# Fitting a minibinder to ribosomal protein eL22

## The starting design

The starting design is a helical minibinder of 63 residues, modelled against eumetazoan eL22, a protein of the large ribosomal subunit.

Target sequence: MAPVKSKKASKKKSTLTFNIDCTHPVEDGIMKVDDLKNFLLSKIKVNNKLNNLDQITLEAAKNKISLVSEKPFSKRYLKYLTKKYLKKNNLRDWLRVVASSHTDYELRYFQINNDDDEENDDNE

Starting binder: NKEEEERMEREIRELLAGFTPKEILDIFPEFKKRNPKASKRIFKRLQRILLKIIKERRRKRKQ

Predicted complex (target, then binder):
Amino acid sequence: MAPVKSKKASKKKSTLTFNIDCTHPVEDGIMKVDDLKNFLLSKIKVNNKLNNLDQITLEAAKNKISLVSEKPFSKRYLKYLTKKYLKKNNLRDWLRVVASSHTDYELRYFQINNDDDEENDDNE
Amino acid sequence: NKEEEERMEREIRELLAGFTPKEILDIFPEFKKRNPKASKRIFKRLQRILLKIIKERRRKRKQ
């Protein structure tokens, strides 16, 4: 099946990269990107404790979080943890975690004046 | 009715002049806690006003 393809060259490396763009809320002064980074470092589990931070790299730069994983890692798990951060910091009423690309999320404000009430439930 | 909303927005903006952006947003959960029976329409109106204030301050800082 497909397992053998992971040995072909490095074009589909085992390295996964995900990003969270926090530009809007950080520039507005309602959160700090380093605070989110520390939250994620404290909450990410990779099945067992032996896969500590050595296999996951988190960087915070220019209002963005970059996560690099050398093991399988779920983009949806990252969304889940980001939502928990927003809830802990009372930001869930203001910000949603939106997939901006196959590998990236963005923190966007709800648009309250239009038909925004219906947009809370994005699949994936 | 529109005049009342604009006056309320102006009064809120003045009251919050010394607040940080995060403090401004933290008014909303406190308002919900103290007014659990308020209509959803009122909650959305407050949300709109608070967010508008935050975004206006960001624009002024970039000038």

Binder helices 2 and 3 meet around the target's loop residue Trp94, which touches Leu25, Phe28, Gln47 and Leu50 of the binder. Helix 2 also reaches target Ile30 and Asp93. Helix 3 runs past target Ile112 and Tyr109 toward the acidic target pair Glu27 and Asp28.

All structures and effects here are computed, and none is confirmed by experiment. Each step is compared with the parent sequence, the best design up to that point. Residues belong to the binder unless assigned to the target.

## Around the target's Trp94

Step 1 changes glutamine 47 to leucine and lysine 55 to serine, both in helix 3, and computed binding goes down sharply. In the parent sequence, Gln47 hydrogen-bonds to the backbone of target Asp93 and Lys55 rests against target Tyr109. Leucine's side chain cannot hydrogen-bond and serine has little reach, so either could be responsible. The variant has no reliable placement to inspect.

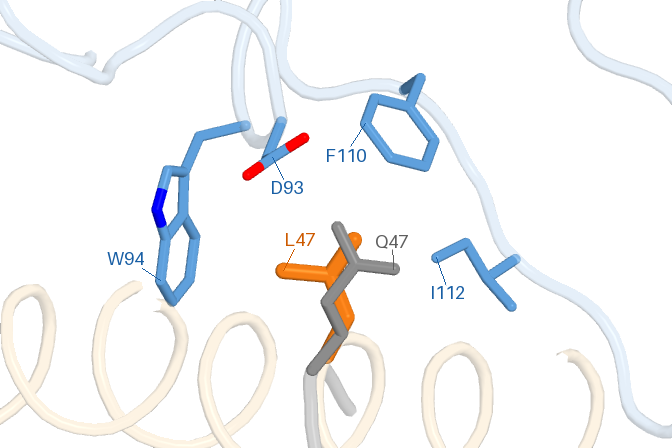
Glutamine 47 to leucine near target Asp93, Trp94 and Ile112, with the old side chain gray, the new one orange and target residues blue. These views use one predicted model apiece and draw its polar contacts as dashes; the description keeps to bonds found in a majority of the models.

Step 2 combines lysine 22 to threonine in helix 2 with arginine 48 to tryptophan in helix 3, and comes out behind in the prediction. Lys22 lies against target Ile30 and Leu91 and hydrogen-bonds to the backbone of target Asn89, whereas the shorter threonine only grazes that isoleucine. Trp48 keeps arginine's contacts with target Ile112 and Asn113 and adds target Asn114, but gives up a positive charge. The two effects cannot be separated.

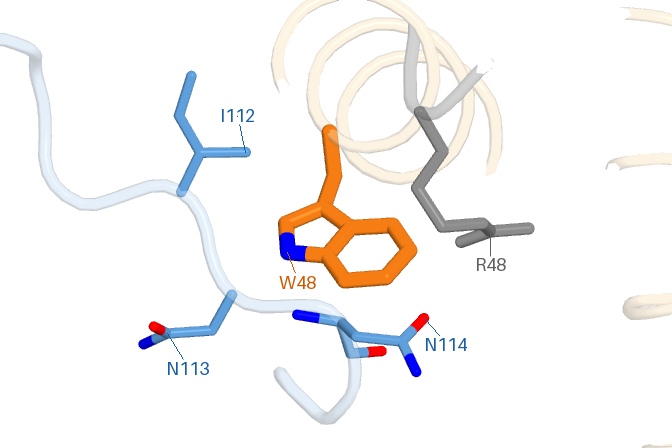
Arginine 48 to tryptophan beside target Ile112, Asn113 and Asn114.

Step 3, leucine 51 to phenylalanine in helix 3, leaves predicted binding about level. Leucine touches target Tyr109, and the larger ring also reaches target Trp94 and Ile112. There appears to be room for it, but the extra contact brings no clear benefit, and leucine stays.

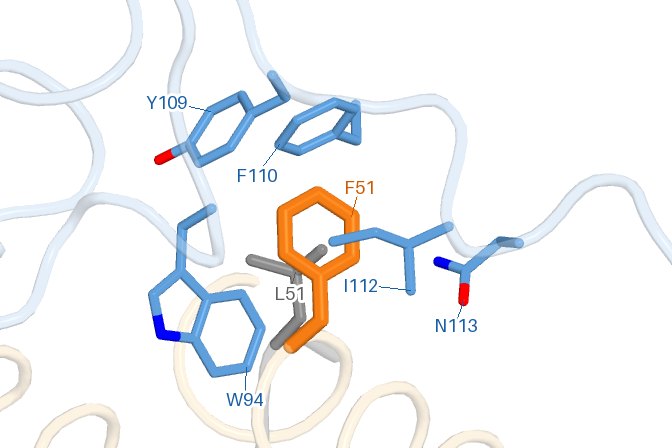
Leucine 51 to phenylalanine among target Trp94, Tyr109 and Ile112.

Step 4 pairs lysine 32 to serine in helix 2 with glutamine 47 to leucine, and is predicted to bind much more weakly. No dependable pose emerges. The substitutions remove both a salt bridge and a hydrogen bond to target Asp93. Leu47 is shared with step 1, which makes it a suspect without isolating it.

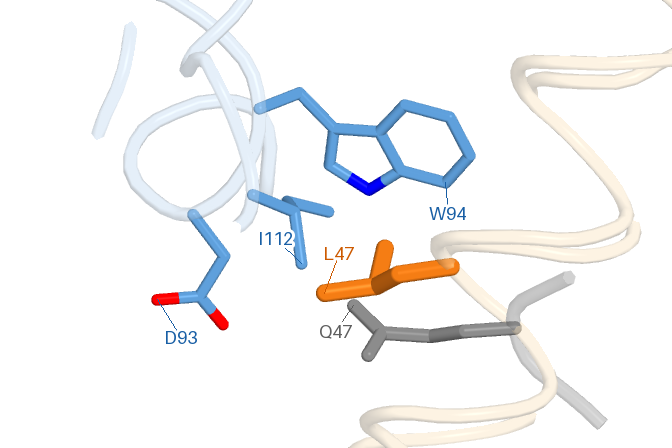
Glutamine 47 to leucine beside target Asp93, Trp94 and Ile112.

In step 5, glutamine 47 to arginine together with leucine 51 to phenylalanine makes little difference to computed binding. Arg47 keeps the hydrogen bond to target Asp93 and the contact with target Trp94, though it leaves target Ile112. Phe51 spreads out as before. The contrast with leucine suggests that position 47 needs a hydrogen-bond donor. Neither substitution is kept.

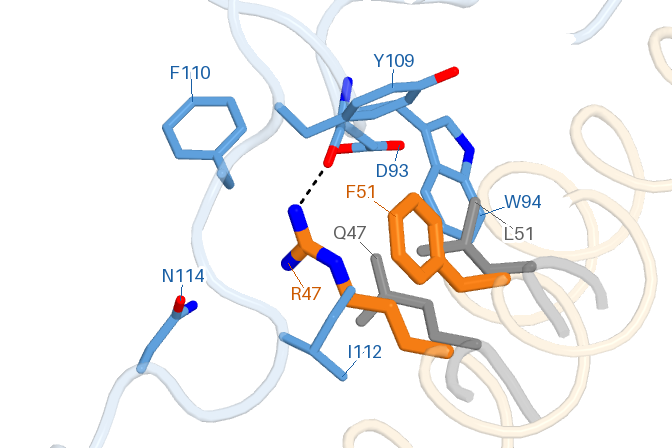
Glutamine 47 to arginine and leucine 51 to phenylalanine near target Asp93, Trp94, Tyr109 and Ile112.

Step 6 makes leucine 25 to tyrosine in helix 2 and lysine 55 to proline, and falls far behind in the prediction. Leu25 nestles against target Ile30 and Trp94, where tyrosine may be too bulky. Proline replaces the lysine lying along target Tyr109 and tends to disrupt helices. With the pose uncertain, both explanations remain open.

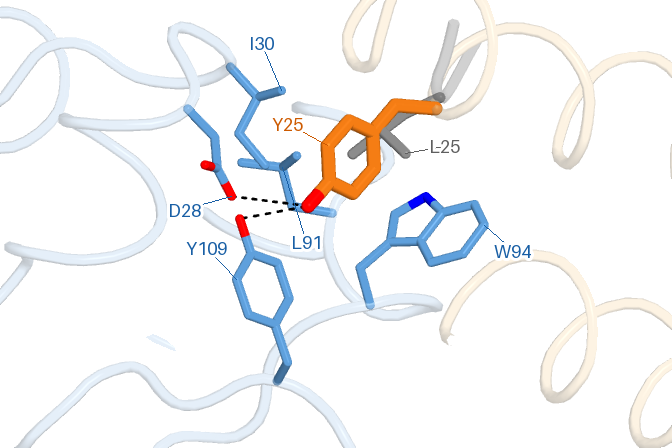
Leucine 25 to tyrosine near target Ile30, Leu91 and Trp94.

## Beside the target's Asp28 and Ile112

Step 7, arginine 58 to histidine in helix 3, is predicted to weaken binding. Arginine forms salt bridges with target Glu27 and Asp28. Histidine, shorter and mostly uncharged, instead hydrogen-bonds to the glutamate's backbone and touches target Asp28 and Gly29. The binder shifts, and Pro21 and Lys22 lose contacts. This acidic patch seems to favor a long, positive side chain.

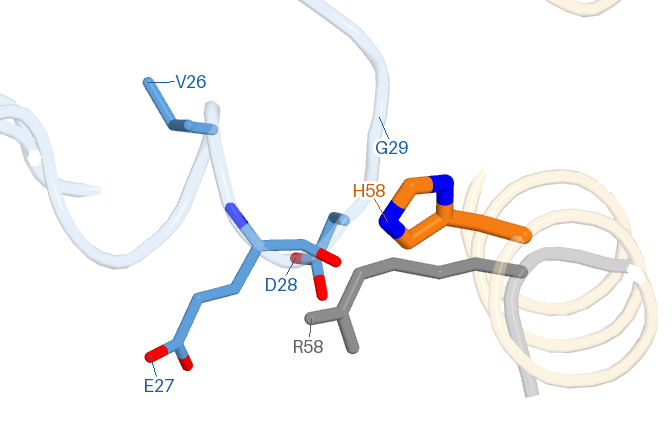
Arginine 58 to histidine near target Glu27, Asp28 and Gly29, with the old binder laid onto the new pose.

With step 8, proline 21 to asparagine in helix 2, computed binding goes up. Proline simply rests on target Gly29, while asparagine hydrogen-bonds to the backbone of target Asp28. That bond plausibly explains the gain, even though Lys22 lets go of target Asn89 and Leu91. Asn21 enters the parent sequence.

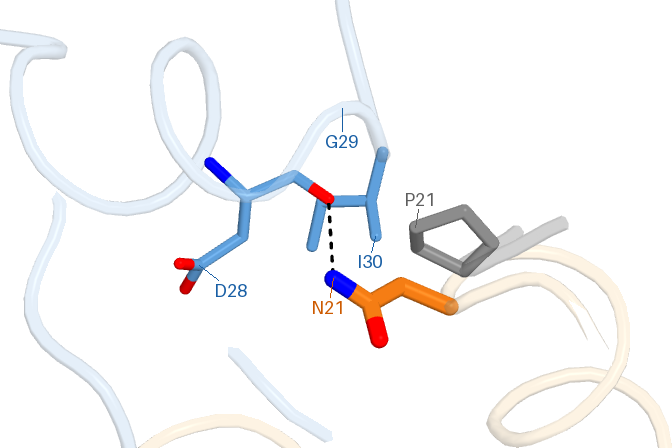
Proline 21 to asparagine beside target Asp28, Gly29 and Ile30.

Step 9, arginine 48 to glutamate, comes out behind in the prediction. Arginine leans on target Ile112, but glutamate finds no lasting partner. The target's tail just beyond is rich in aspartate and glutamate, so charge repulsion may add to the cost of the lost contact.

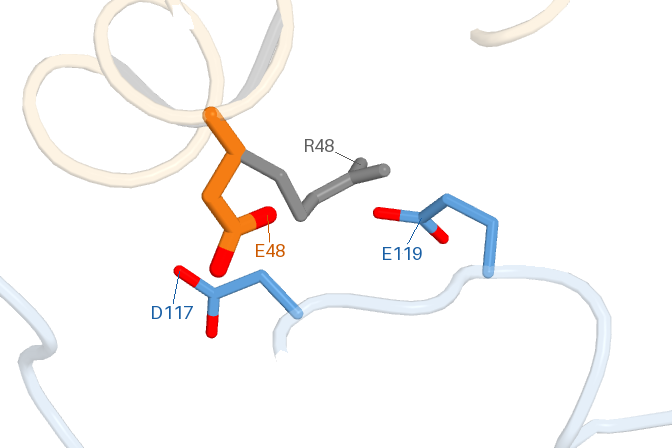
Arginine 48 to glutamate with target Asp117 and Glu119, the old binder laid onto the new pose.

## The face of helix 2

Step 10, leucine 25 to valine, leaves computed binding essentially unchanged. The smaller side chain still meets target Ile30 and Trp94, so this hydrophobic spot apparently tolerates a little less volume. The parent sequence keeps leucine.

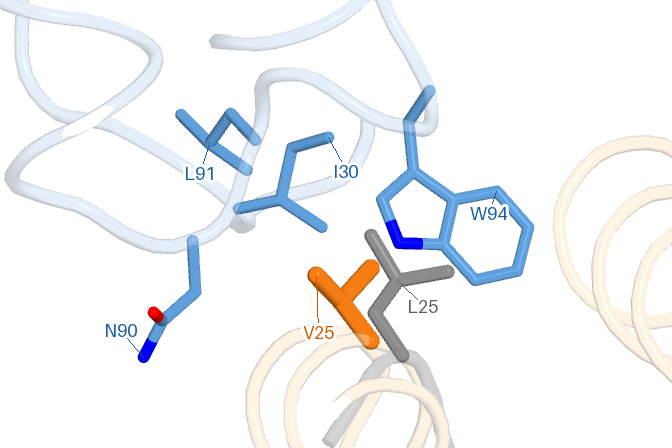
Leucine 25 to valine beside target Ile30 and Trp94.

Step 11, leucine 25 to isoleucine, also comes out level in the prediction and is not kept. The same target residues stay in contact, suggesting that the branching of the side chain matters little here.

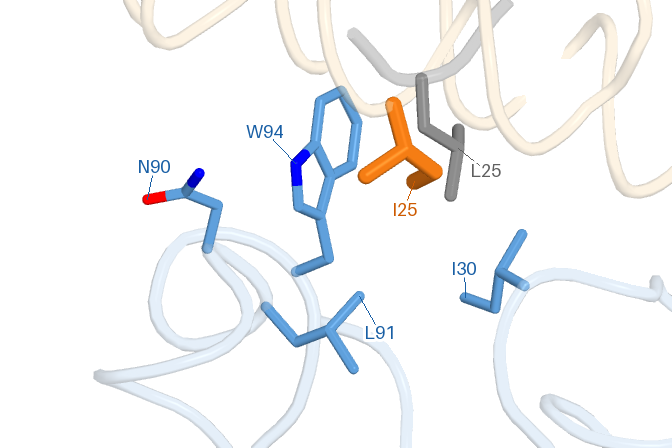
Leucine 25 to isoleucine beside target Ile30 and Trp94.

Step 12, leucine 25 to tyrosine alone, is predicted to weaken binding greatly. The binder no longer settles convincingly on the target. A spot that accepts three aliphatic side chains probably cannot accommodate a large ring with a polar hydroxyl. Tyrosine could therefore account for step 6, although that does not clear the proline.

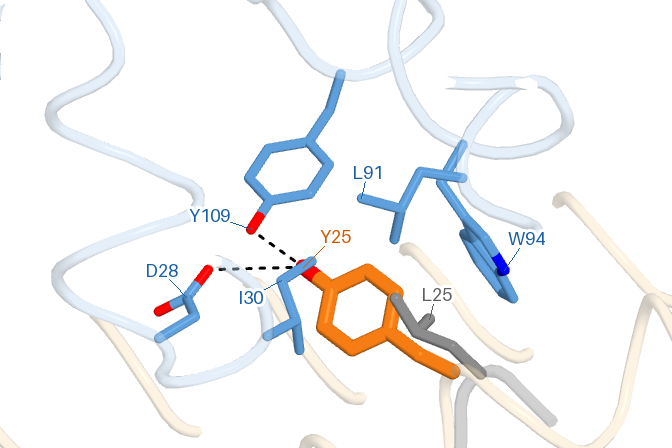
Leucine 25 to tyrosine among target Asp28, Ile30, Trp94 and Tyr109.

Step 13 joins phenylalanine 28 to threonine in helix 2 with arginine 58 to phenylalanine, and computed binding goes down steeply. The pair removes a ring lying against target Asp93 and Trp94, along with a salt bridge to target Asp28. Either loss could matter, and the pose is too uncertain to tell which.

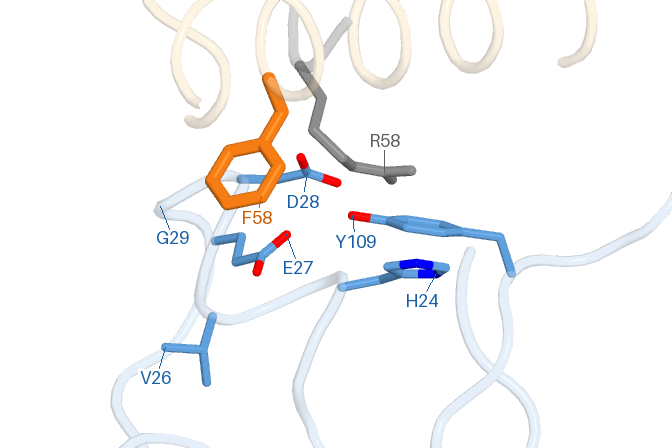
Arginine 58 to phenylalanine near target His24, Glu27 and Asp28, with the variant laid onto the earlier design's pose.

Step 14, lysine 22 to asparagine, is predicted to bind far more weakly, with no trustworthy pose. In this parent sequence Lys22 only brushes target Ile30, so its contacts do not explain so large a drop. Length or positive charge may matter, since the threonine of step 2 also lacks both.

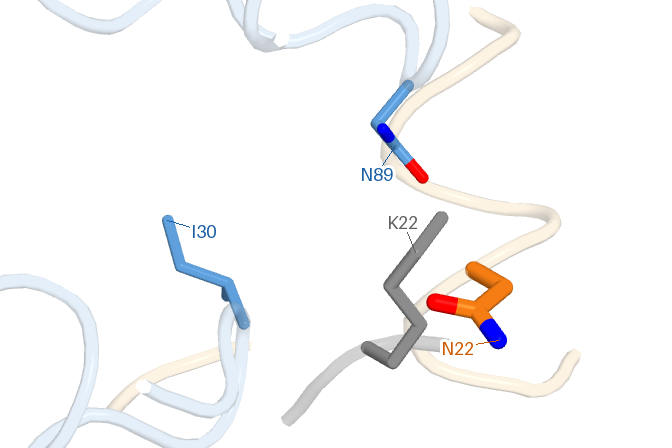
Lysine 22 to asparagine near target Ile30 and Asn89.

## Helix 3 and the rim of the interface

Step 15, leucine 50 to threonine in helix 3, comes out ahead in the prediction. Both side chains touch target Trp94, so the change seems to act through the surroundings. Pro29 now meets target Asn90, Lys52 meets target Ile112 and Ile54 meets target Tyr109, while Phe28 and Gln47 give up some contact. Threonine may let the helices seat differently, and it joins the parent sequence.

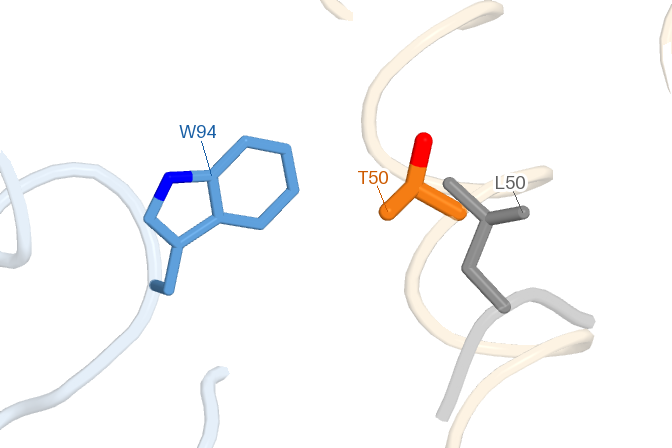
Leucine 50 to threonine against target Trp94.

Step 16, threonine 50 to isoleucine, has no clear effect on predicted binding. Contact with target Trp94 persists, and Phe28 returns to target Asp93. Threonine's hydroxyl thus looks dispensable. Both residues branch at the beta carbon, unlike leucine, so shape may be what counts. Thr50 stays.

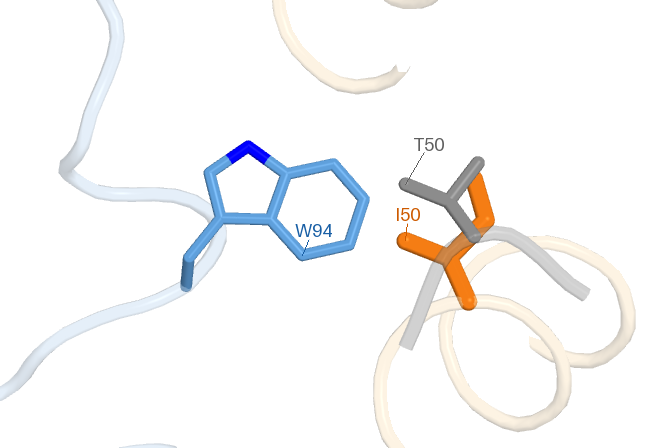
Threonine 50 to isoleucine against target Trp94.

Step 17 brings together asparagine 21 to phenylalanine and arginine 48 to leucine, and lands far behind in the prediction. Phenylalanine cannot reproduce the hydrogen bond to target Asp28. Leucine removes a positive charge that sits lightly against target Ile112 and Asn113. No credible pose remains to help divide the blame.

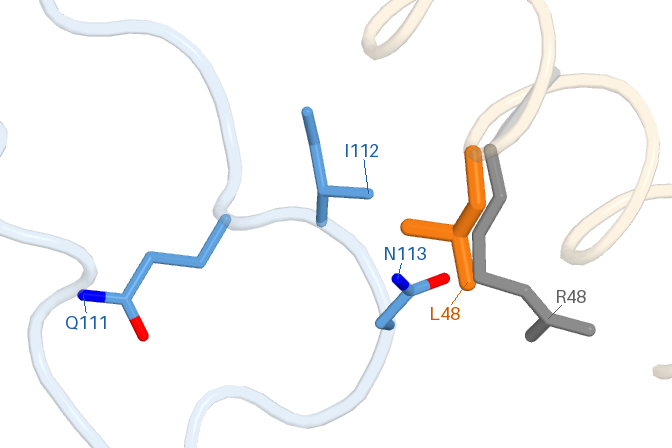
Arginine 48 to leucine near target Ile112 and Asn113, with the variant laid onto the earlier design's pose.

Step 18, lysine 22 to arginine with proline 29 to alanine, both in helix 2, is predicted to strengthen binding. Arginine keeps lysine's contact with target Ile30 and adds hydrogen bonds to the backbones of target Ile30 and Asn89, as suits its long reach and branched donor group. Alanine touches target Asn90 as proline does and may make a more regular helix. Neither can be credited alone, and both enter the parent sequence.

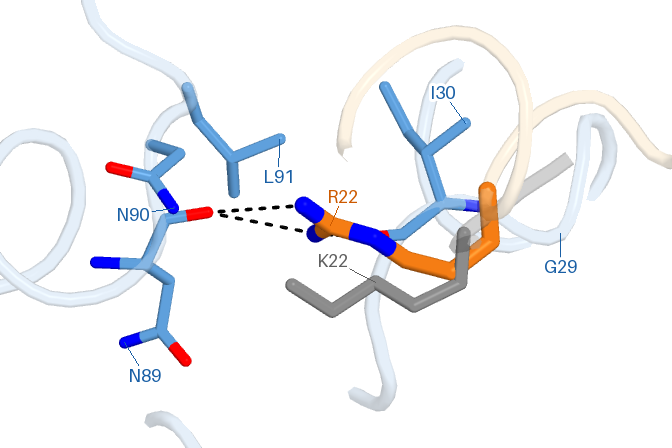
Lysine 22 to arginine beside target Ile30 and Asn89.

Step 19 makes arginine 58 to phenylalanine and lysine 62 to asparagine in helix 3, and computed binding goes down heavily. Phe58 lies against target Glu27 and Asp28 but cannot replace the salt bridge to the aspartate. Asn62 skims that glutamate, where lysine has no stable contact. The binder shifts, drawing Leu51 away from target Phe110 and Ile112. The lost salt bridge is a likely cause, consistent with step 7, though not isolated here.

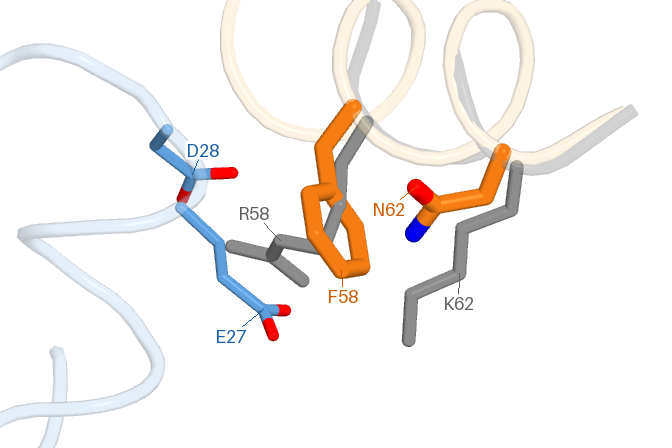
Arginine 58 to phenylalanine and lysine 62 to asparagine near target Glu27 and Asp28, with the old binder laid onto the new pose.

## What the target asks of a binder

The best design overall comes from step 18 and carries Asn21, Arg22, Ala29 and Thr50. It is predicted to bind much more tightly than the start, with a confidently modelled interface.

Final binder: NKEEEERMEREIRELLAGFTNREILDIFAEFKKRNPKASKRIFKRLQRITLKIIKERRRKRKQ

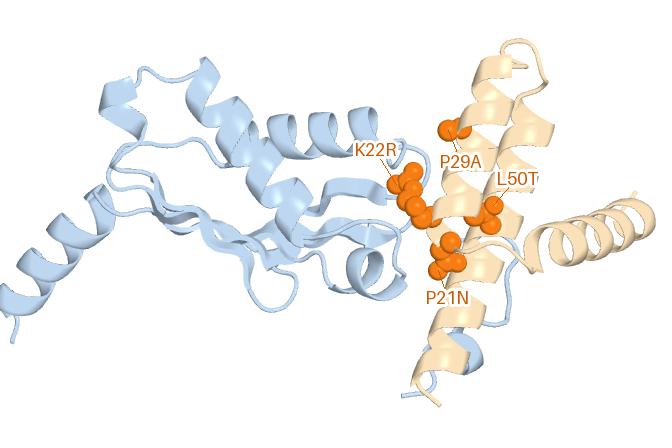
The whole final complex, with the target pale blue, the binder pale orange and side chains that differ from the start as orange spheres.

The predictions favor a closely fitted patch around target Trp94. Position 25 takes leucine, valine or isoleucine, position 50 suits beta-branched threonine or isoleucine, and position 51 accepts leucine or phenylalanine. Phe28 completes the patch, though it is never varied alone.

Around that patch, they favor side chains that hydrogen-bond to the target's backbone: asparagine at 21, arginine at 22, and glutamine or arginine at 47. They also favor positive charge facing the target's acidic regions, with Arg58 at target Asp28 and Arg48 near the tail. The evidence for Arg22, Ala29, position 47 and the Lys32 salt bridge to target Asp93 comes from paired substitutions and is less certain.

The clearest things to avoid, according to the predictions, are tyrosine at 25, asparagine at 22, glutamate at 48 and histidine at 58. Leucine at 47 and phenylalanine at 58 are also suspect, as each appears only in pairs predicted to bind far more weakly.